The starting design is an 88-residue helical minibinder set against a GyrI-like domain-containing protein from Phyllobacteriaceae.

Target sequence: MAFEVKTREAQTLFGKVWEGSFEGAAAGHVKTVVADMERRRNRLAAGRSDAAGLVGISWNNIPGGFRYLVALPPELSGQGEAEGLQAFSFPEMRFATAWHEATDGDVFAHYERMFAWIEENEFRRVTDILHHREEYPAGLDLDSPPRLRLMTPLASLSAASSGT

Starting binder: MAIEELKEILRSLDESEARRMMDIMSSGIFALAFSGSPEAFRRILRSVFARLLPSARRVERALEEIAEGSDPVEVFTVMYDVLRDRLR

Folding the sequences together gives this model.
Amino acid sequence: MAFEVKTREAQTLFGKVWEGSFEGAAAGHVKTVVADMERRRNRLAAGRSDAAGLVGISWNNIPGGFRYLVALPPELSGQGEAEGLQAFSFPEMRFATAWHEATDGDVFAHYERMFAWIEENEFRRVTDILHHREEYPAGLDLDSPPRLRLMTPLASLSAASSGT
Amino acid sequence: MAIEELKEILRSLDESEARRMMDIMSSGIFALAFSGSPEAFRRILRSVFARLLPSARRVERALEEIAEGSDPVEVFTVMYDVLRDRLR
């Protein structure tokens, strides 16, 4: 289980937002949005052998729940716009990242290890734009153990370094 | 352990500890809720309790109490909201 820093260029993602309670999430309501978006991604990526998977974005700032965007990968932004999906624009961002598979334990524990790594390496986590980003493999199977890239935003080098 | 005792523990954290605990509780919520079950929240609670309680025995006792009568989603929600209210 290796941690590294990755950059994602400024981009517009097209997708659907779920917002609801932790009870709704426990009842599978987020999975319904994910399943719908995976069907759309699969259709829109038809004929591509290298299509990327869905992107998830979380904002954890509402009482008793959270807000989650399930979006097409940026490679499909044009197709997403043509579908009339909602647009979300993000600046260039740095992330602490790790690939997650079933052998890594549960996702929450994996994020805990990432936070320790962030602290040990004196990076600074930020939440001003989004709380977490997740990148899923193409051909997402909701009945299989989670496989995804976990991503936690870090302060930009140009902004964060000067603010130490 | 009663929910009210957990609330008192959360209220007694200093601000930096409360901020860190909120970050931990909010991290990866989608990925765990991705399983669509209360069991995902029980796993989160194990990690949270391990940071809040003085021993592994206390953690297992709290988890047994949840398994026997408490809804892990409700416990998580209560703790999350206490921290949110503190950090508002």

Every structure here is computed, and each mutation's effect is inferred from a prediction rather than measured.

The binder lays helix 2 across the target, with Ile29 on target Phe22 and Phe66, Phe30 on target Tyr68, and Ser27 against target Tyr111, Phe115 and His132. From helix 3, binder Ile44 and Ser47 meet target Phe108. Binder Phe41 joins Val73, Phe76, Thr77 and Tyr80 of helix 5 around target Phe22. Salt bridges link binder Arg20, Asp23 and Arg51 to target Glu119, Arg125 and Glu112, respectively.

With F30V and S47V in round 1, the predicted association of this binder with the target seems to improve. Binder position 30 leaves target Tyr68 and, as valine, rests on target Val107 and Glu134. Binder Val47 keeps serine's contact with target Phe108 but offers the ring a nonpolar surface. Either change could improve the fit, and both are carried forward in the new incumbent.

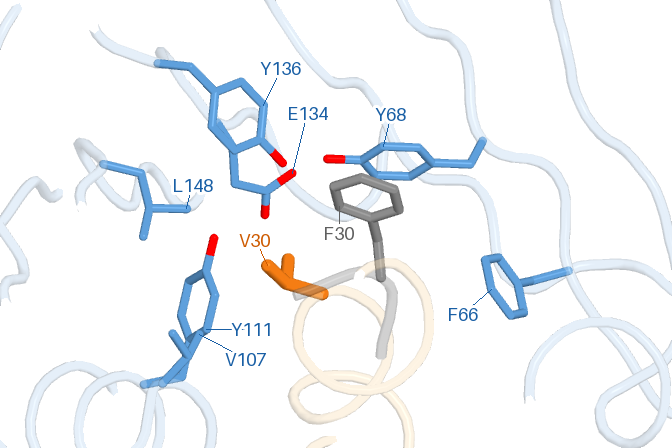
F30V near target Tyr68, Val107 and Glu134, with the old side chain gray, the new one orange and target residues blue. Here and below, any dashes link polar atoms that lie close in one sampled model; the text counts only contacts that most of the models share.

If S27R, G36N and V47I are introduced in round 2, the predicted verdict for binding is impairment. Binder Arg27 trades serine's contact with target Tyr111 for Glu112, without forming a salt bridge. Binder Asn36 now leans on target Gly28 and Lys31, and Ile47 stays on target Phe108. A long, charged side chain may sit poorly among the aromatic rings around position 27. The incumbent stands.

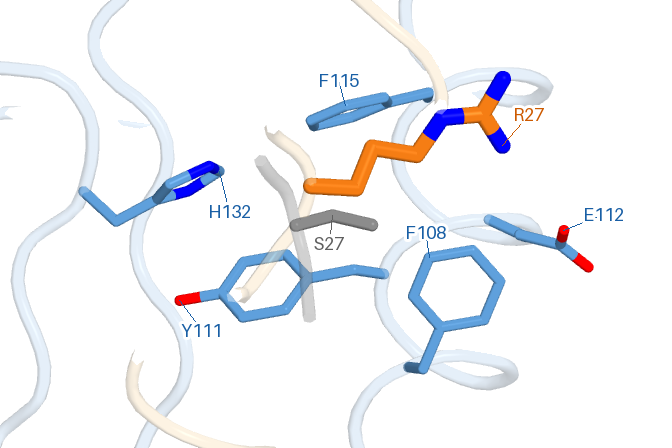
S27R with target Phe108, Tyr111, Glu112 and Phe115.

Modelled binding with S37Y, F41V, F76V and Y80F worsens sharply in round 3, and the pose shifts. Binder position 37 loses its backbone hydrogen bond to target Ala26, and neither valine reaches target Phe22 as the phenylalanines did. Binder Phe80 still touches that ring, but lacks the hydroxyl that presumably bonded to the target backbone at Asn60 and Gly65. Stripping the cover from target Phe22 is a plausible cause.

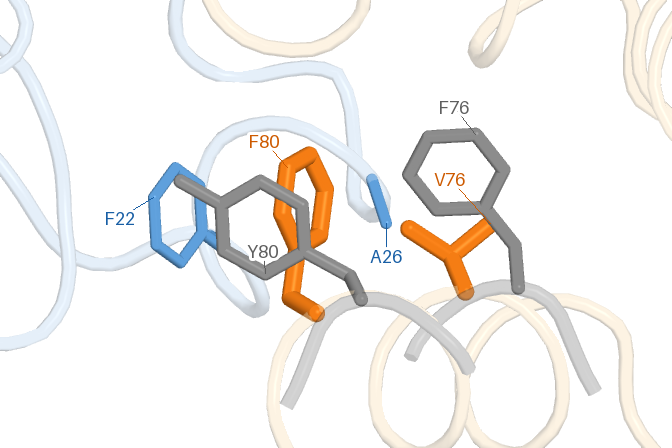
Y80F and F76V near target Phe22 and Ala26, with the old binder laid onto the new pose.

With S26D, A33E, I44F and T77D in round 4, the predicted association deteriorates greatly, again in a shifted pose. Binder Asp26 gives up serine's hydrogen bond to target Asn60 and lies against Asn61. Binder Glu33 moves from target Val30 to Pro146, Asp77 only grazes target Phe22, and Phe44 remains on target Phe108. Placing new carboxylates beside largely nonpolar surfaces may be costly, since they shed water reluctantly.

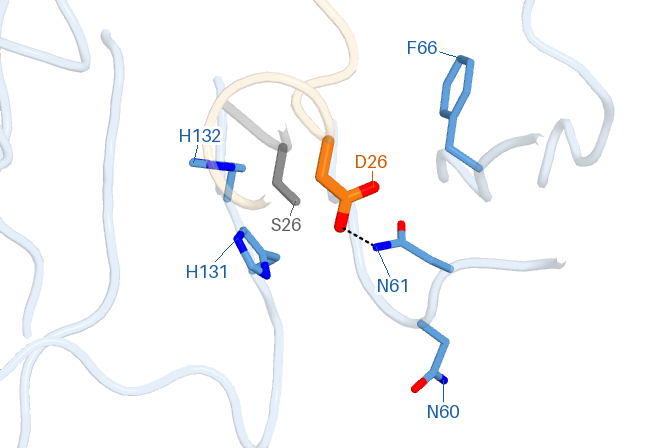
S26D with target Asn60, Asn61 and Phe66.

Round 5 introduces I24V and D81T, and the computed verdict is impairment. Binder Val24 sits more closely on target Phe108 and Glu112 than isoleucine did. However, binder Thr81 loses aspartate's hydrogen bond to the backbone of target Gly64, and binder Arg84 slips off target Ile62. The loss may therefore lie along this target loop.

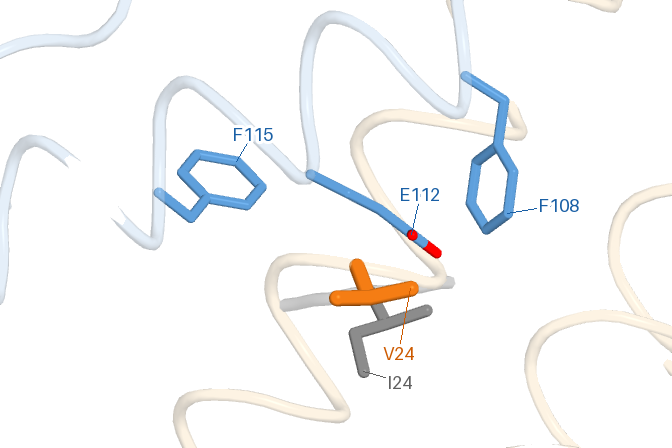
I24V with target Phe108, Glu112 and Phe115.

Predicted binding with D23E, S26D and V30L worsens in round 6. Binder Glu23 keeps aspartate's charge, yet loses the salt bridge to target Arg125 and only brushes Phe115. Binder Asp26 retains a hydrogen bond to target Asn60 this time, while Leu30 adds target Tyr111 to valine's partners. The broken salt bridge is the most visible cost, a reminder that charge pairing depends on geometry too.

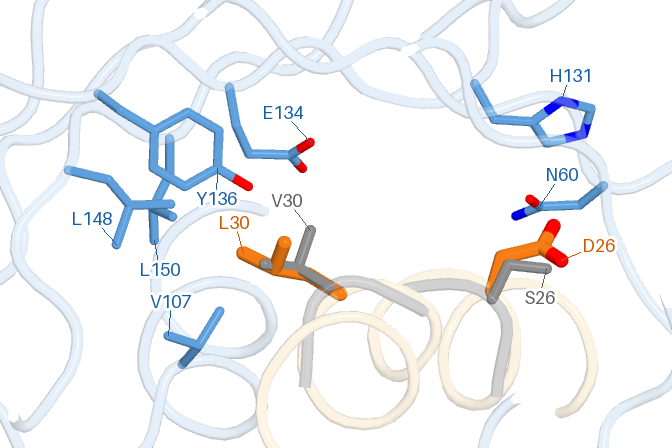
V30L and S26D with target Asn60, Val107 and Glu134.

With D23G, R51W and F76I in round 7, the modelled association seems to deteriorate badly. Binder Gly23 exchanges the salt bridge with target Arg125 for a backbone hydrogen bond to target His132. Binder Trp51 touches target Glu112 but cannot pair with its charge as arginine did. Binder Ile76 stays on target Phe22, while Leu32 and Thr77 leave it. Lost charge pairs and looser packing could both contribute.

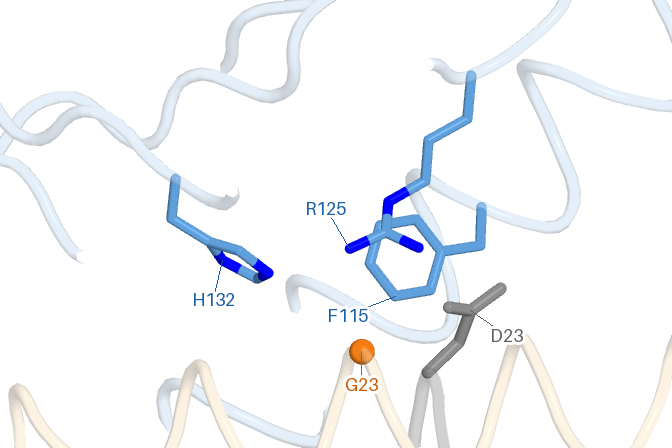
D23G with target Phe115, Arg125 and His132.

If I24Q, R43H, I44M and Y80K are introduced in round 8, severe impairment is predicted. Binder His43 rests on target Phe108, giving up the incumbent's salt bridge between Arg43 and target Asp106. Binder Lys80 keeps target Phe22 and the backbone bond to Asn60, but loses the bond to Gly65. Binder Gln24 remains peripheral and Met44 stays on target Phe108. The missing polar links may account for part of the drop.

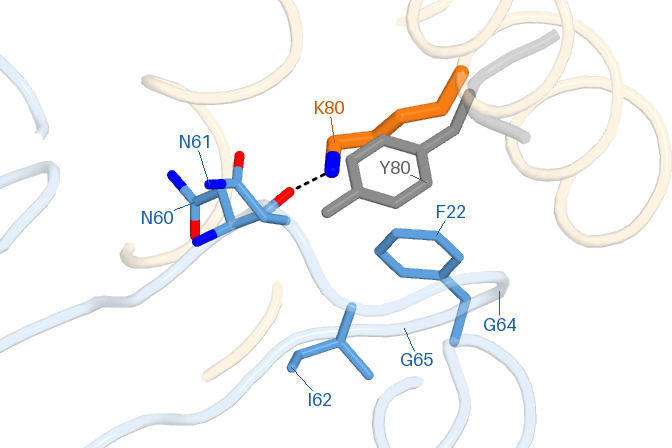
Y80K with target Phe22, Asn60 and Gly65.

Expected binding with I24F, V30R, V47L and T77N worsens drastically in round 9. The binder can no longer be placed reliably, so there are no new contacts to read. In the incumbent, Val30 lies against target Val107 and Glu134, Val47 against Phe108, and Thr77 against Phe22. Arginine may be hard to accommodate at position 30, but any of these mutations could be responsible.

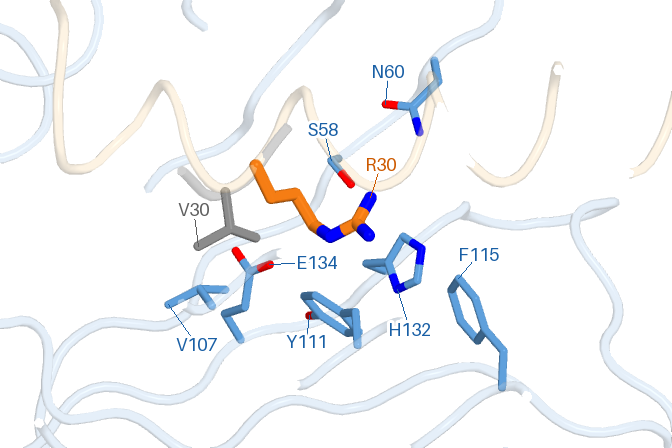
V30R with target Val107, Tyr111, His132 and Glu134.

With I29V, V30L, F34R and P38V in round 10, the predicted association seems to hold, and the incumbent is retained. Binder Val29 keeps target Phe66 and swaps Asn60 for Phe22, while Leu30 spreads onto target Tyr68, Tyr111 and His132. Binder Arg34 replaces phenylalanine's broad nonpolar contact with a salt bridge to target Glu134 and a hydrogen bond to Tyr136. Binder position 38 still only skims target Ala26. Gains and losses appear to balance.

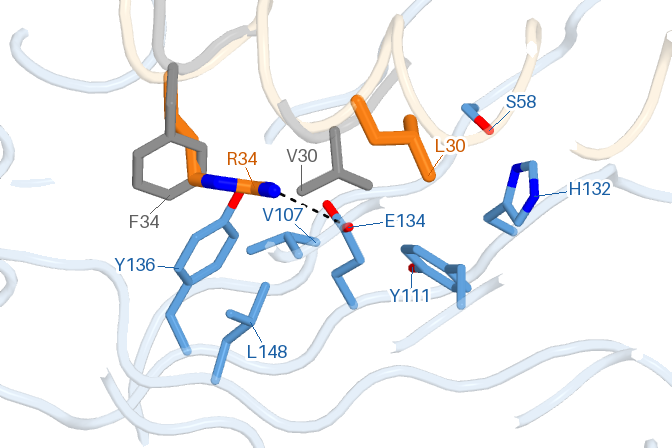
F34R and V30L with target Tyr111, His132, Glu134 and Tyr136.

Round 11 brings S27M, I44F, V73K and Y80L, and the computed verdict is heavy impairment. No dependable pose emerges. The mutations enlarge binder positions 27 and 44, both beside target Phe108, put a charge where Val73 met target Phe22, and remove the hydroxyl of binder Tyr80. Both flanks of the interface are disturbed, so the cause cannot be narrowed down.

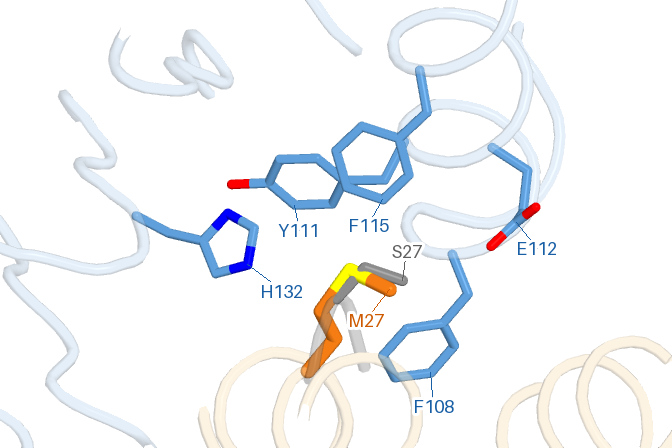
S27M with target Phe108, Tyr111 and Phe115.

Modelled binding with R43S and F76N worsens greatly in round 12. Binder Ser43 still touches target Asp106 but cannot form arginine's salt bridge. Binder Asn76 leaves target Phe22 for Ala26. The pose shifts, pulling binder Ile29 off target Phe66 and binder Val30 off target Val107 and Glu134, which suggests that these flanking positions help keep helix 2 seated.

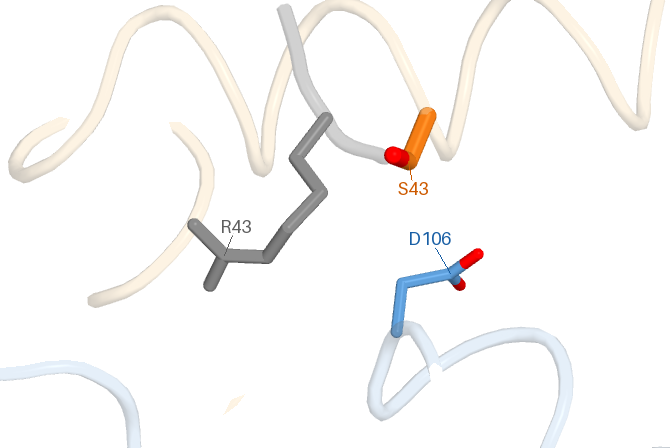
R43S with target Asp106, the old binder laid onto the new pose.

With P38W, R43N and D81V in round 13, the predicted association deteriorates steeply. Binder Trp38 makes fuller contact with target Ala26 than proline did. Binder Asn43, though, loses target Asp106 altogether, and Val81 has no side-chain group that can bond to the backbone of target Gly64. The added packing apparently fails to make up for the lost polar links.

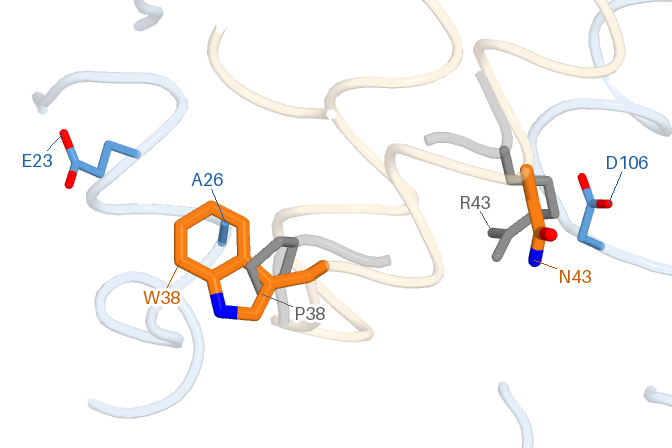
R43N and P38W with target Glu23, Ala26 and Asp106.

If I29S, F41H, T77M and R84F are introduced in round 14, the predicted verdict is essentially no change. The pose shifts, and binder Ser29 leaves target Asn60 and Phe66 to hydrogen-bond with Glu134. Binder His41 and Met77 lose target Phe22, while Phe84 extends arginine's contact along the target loop to Asn61. This looks like an alternative arrangement of similar quality, and the incumbent stays.

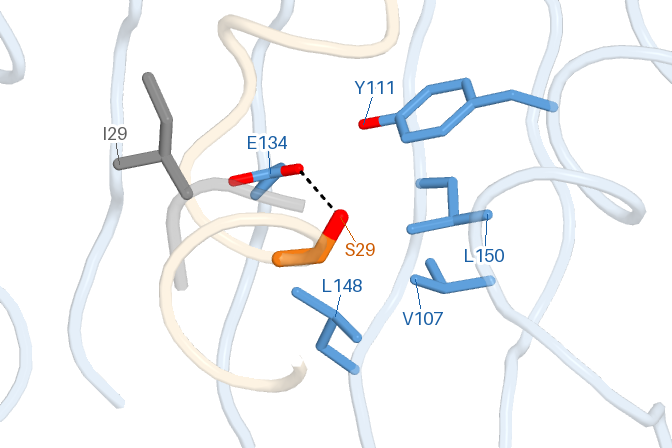
I29S with target Val107, Glu134 and Leu148, the old binder laid onto the new pose.

Predicted binding with F34R, S35E and Y80D improves in round 15. Binder Arg34 keeps phenylalanine's contacts with target Leu142 and Pro146 and adds hydrogen bonds to the target backbone at Asp141 and Ser144. Arginine suits such a loop, having a nonpolar stem and a tip that donates to carbonyls. Binder Glu35, like serine, hardly meets target Lys31. Binder Asp80 stays on target Phe22 but bonds to the backbone of Gly64 instead of Asn60 and Gly65, taking over from binder Asp81. All three mutations enter the incumbent, their separate contributions unknown.

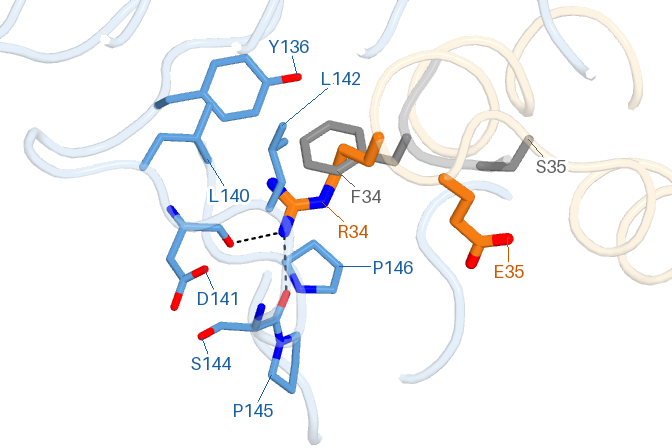
F34R and S35E with target Asp141, Leu142, Ser144 and Pro146.

With I24R, G28H, A33G and D80Y in round 16, the modelled association seems to improve. Binder Arg24 turns simple contact with target Glu112 into a salt bridge. Where glycine scarcely reached target Phe108, binder His28 lies against Phe108, Tyr111 and Phe115 and hydrogen-bonds to Glu112, a polar ring matching an aromatic patch with an acidic edge. Binder Gly33 gives up alanine's packing on target Val30 and Tyr68 and its backbone bond to Lys31. The restored binder Tyr80 regains the backbone of target Asn60. These gains seem to outweigh binder Asp23 losing its salt bridge to target Arg125, and this design becomes the incumbent.

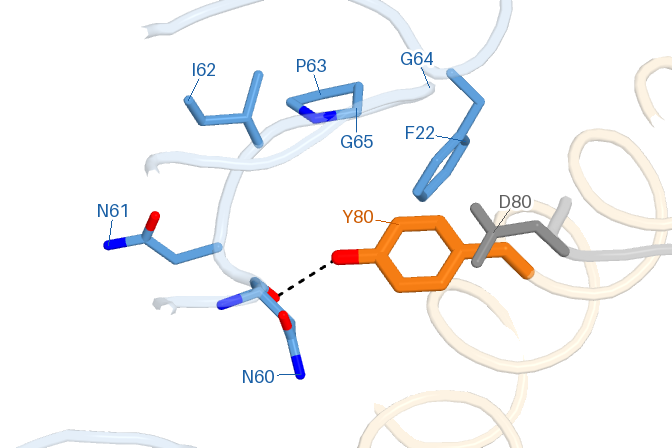
D80Y with target Phe22, Asn60 and Gly64.

If S27I, I29A and I44A are introduced in round 17, a large impairment is expected. Binder Ile27 touches more of the target, including Tyr111 and His132, but forfeits the hydrogen bond that Ser27 now makes to target Arg125. Binder Ala29 loses target Asn60, and Ala44 offers less surface to target Phe108. Binder His28 also loses target Tyr111, so extra bulk at position 27 may crowd its neighbor.

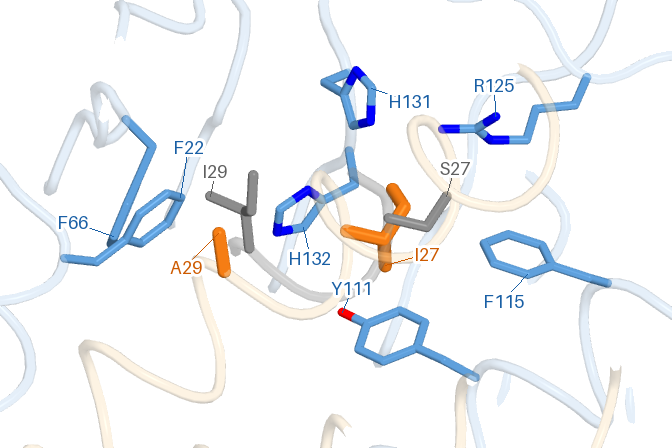
S27I and I29A with target Phe22, Phe66, Tyr111 and Arg125.

Computed binding with V30T, L32I, R34D and E35M worsens sharply in round 18. Binder Thr30 gains a hydrogen bond to target Glu134 but leaves Ile57 and Ser58. In the incumbent, Arg34 has come to pair with target Glu134, whereas Asp34, which that acid would be expected to repel, finds no lasting partner. Binder Ile32 and Met35 also lose their positions' contacts with target Phe66 and Phe108, respectively. The incumbent stands.

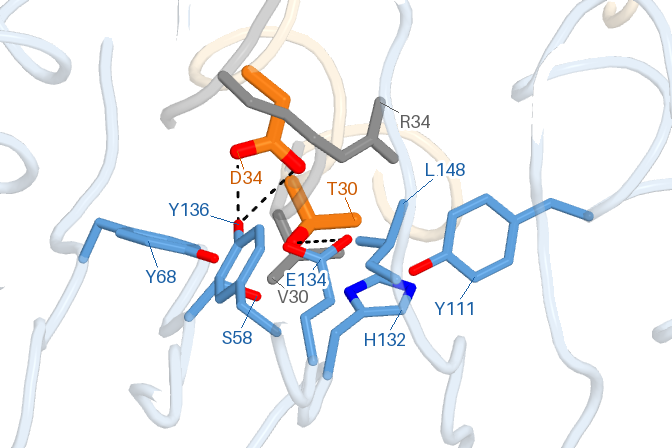
V30T and R34D with target Ser58, Glu134 and Tyr136.

The best design overall comes from round 16 and carries I24R, G28H, F30V, A33G, F34R, S35E and S47V. It is predicted to bind far better than the start, with a confidently modelled interface.

Final binder: MAIEELKEILRSLDESEARRMMDRMSSHIVALGREGSPEAFRRILRVVFARLLPSARRVERALEEIAEGSDPVEVFTVMYDVLRDRLR

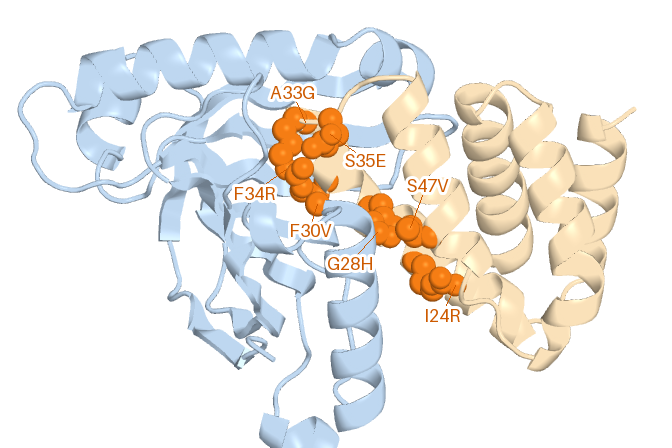
The whole final complex, with the target pale blue, the binder pale orange and side chains that differ from the start as orange spheres.

Because mutations always came in groups, what this target wants is an inference from patterns. Along binder helix 2, the predictions favor small polar serines at 26 and 27, histidine at 28 against the target's aromatic helix face, and a compact nonpolar valine at 30. On the flanks, they favor Ile44 and Val47 on target Phe108, and Phe41, Val73, Phe76 and Tyr80 around target Phe22. Binder position 80 also tolerates aspartate, and position 29 appears adaptable.

Around this packing, the predictions favor binder arginines at 20, 24, 34, 43 and 51, facing target Glu119, Glu112, Glu134 and Asp106, with binder Asp81 bonded to the backbone of target Gly64. They disfavor bulk at binder position 27, aspartate at 26 or 34, and polar side chains at 30. Every design that replaced binder Arg43, Ile44, Phe76 or Asp81 was predicted to bind less well, so those positions are best kept until tested singly.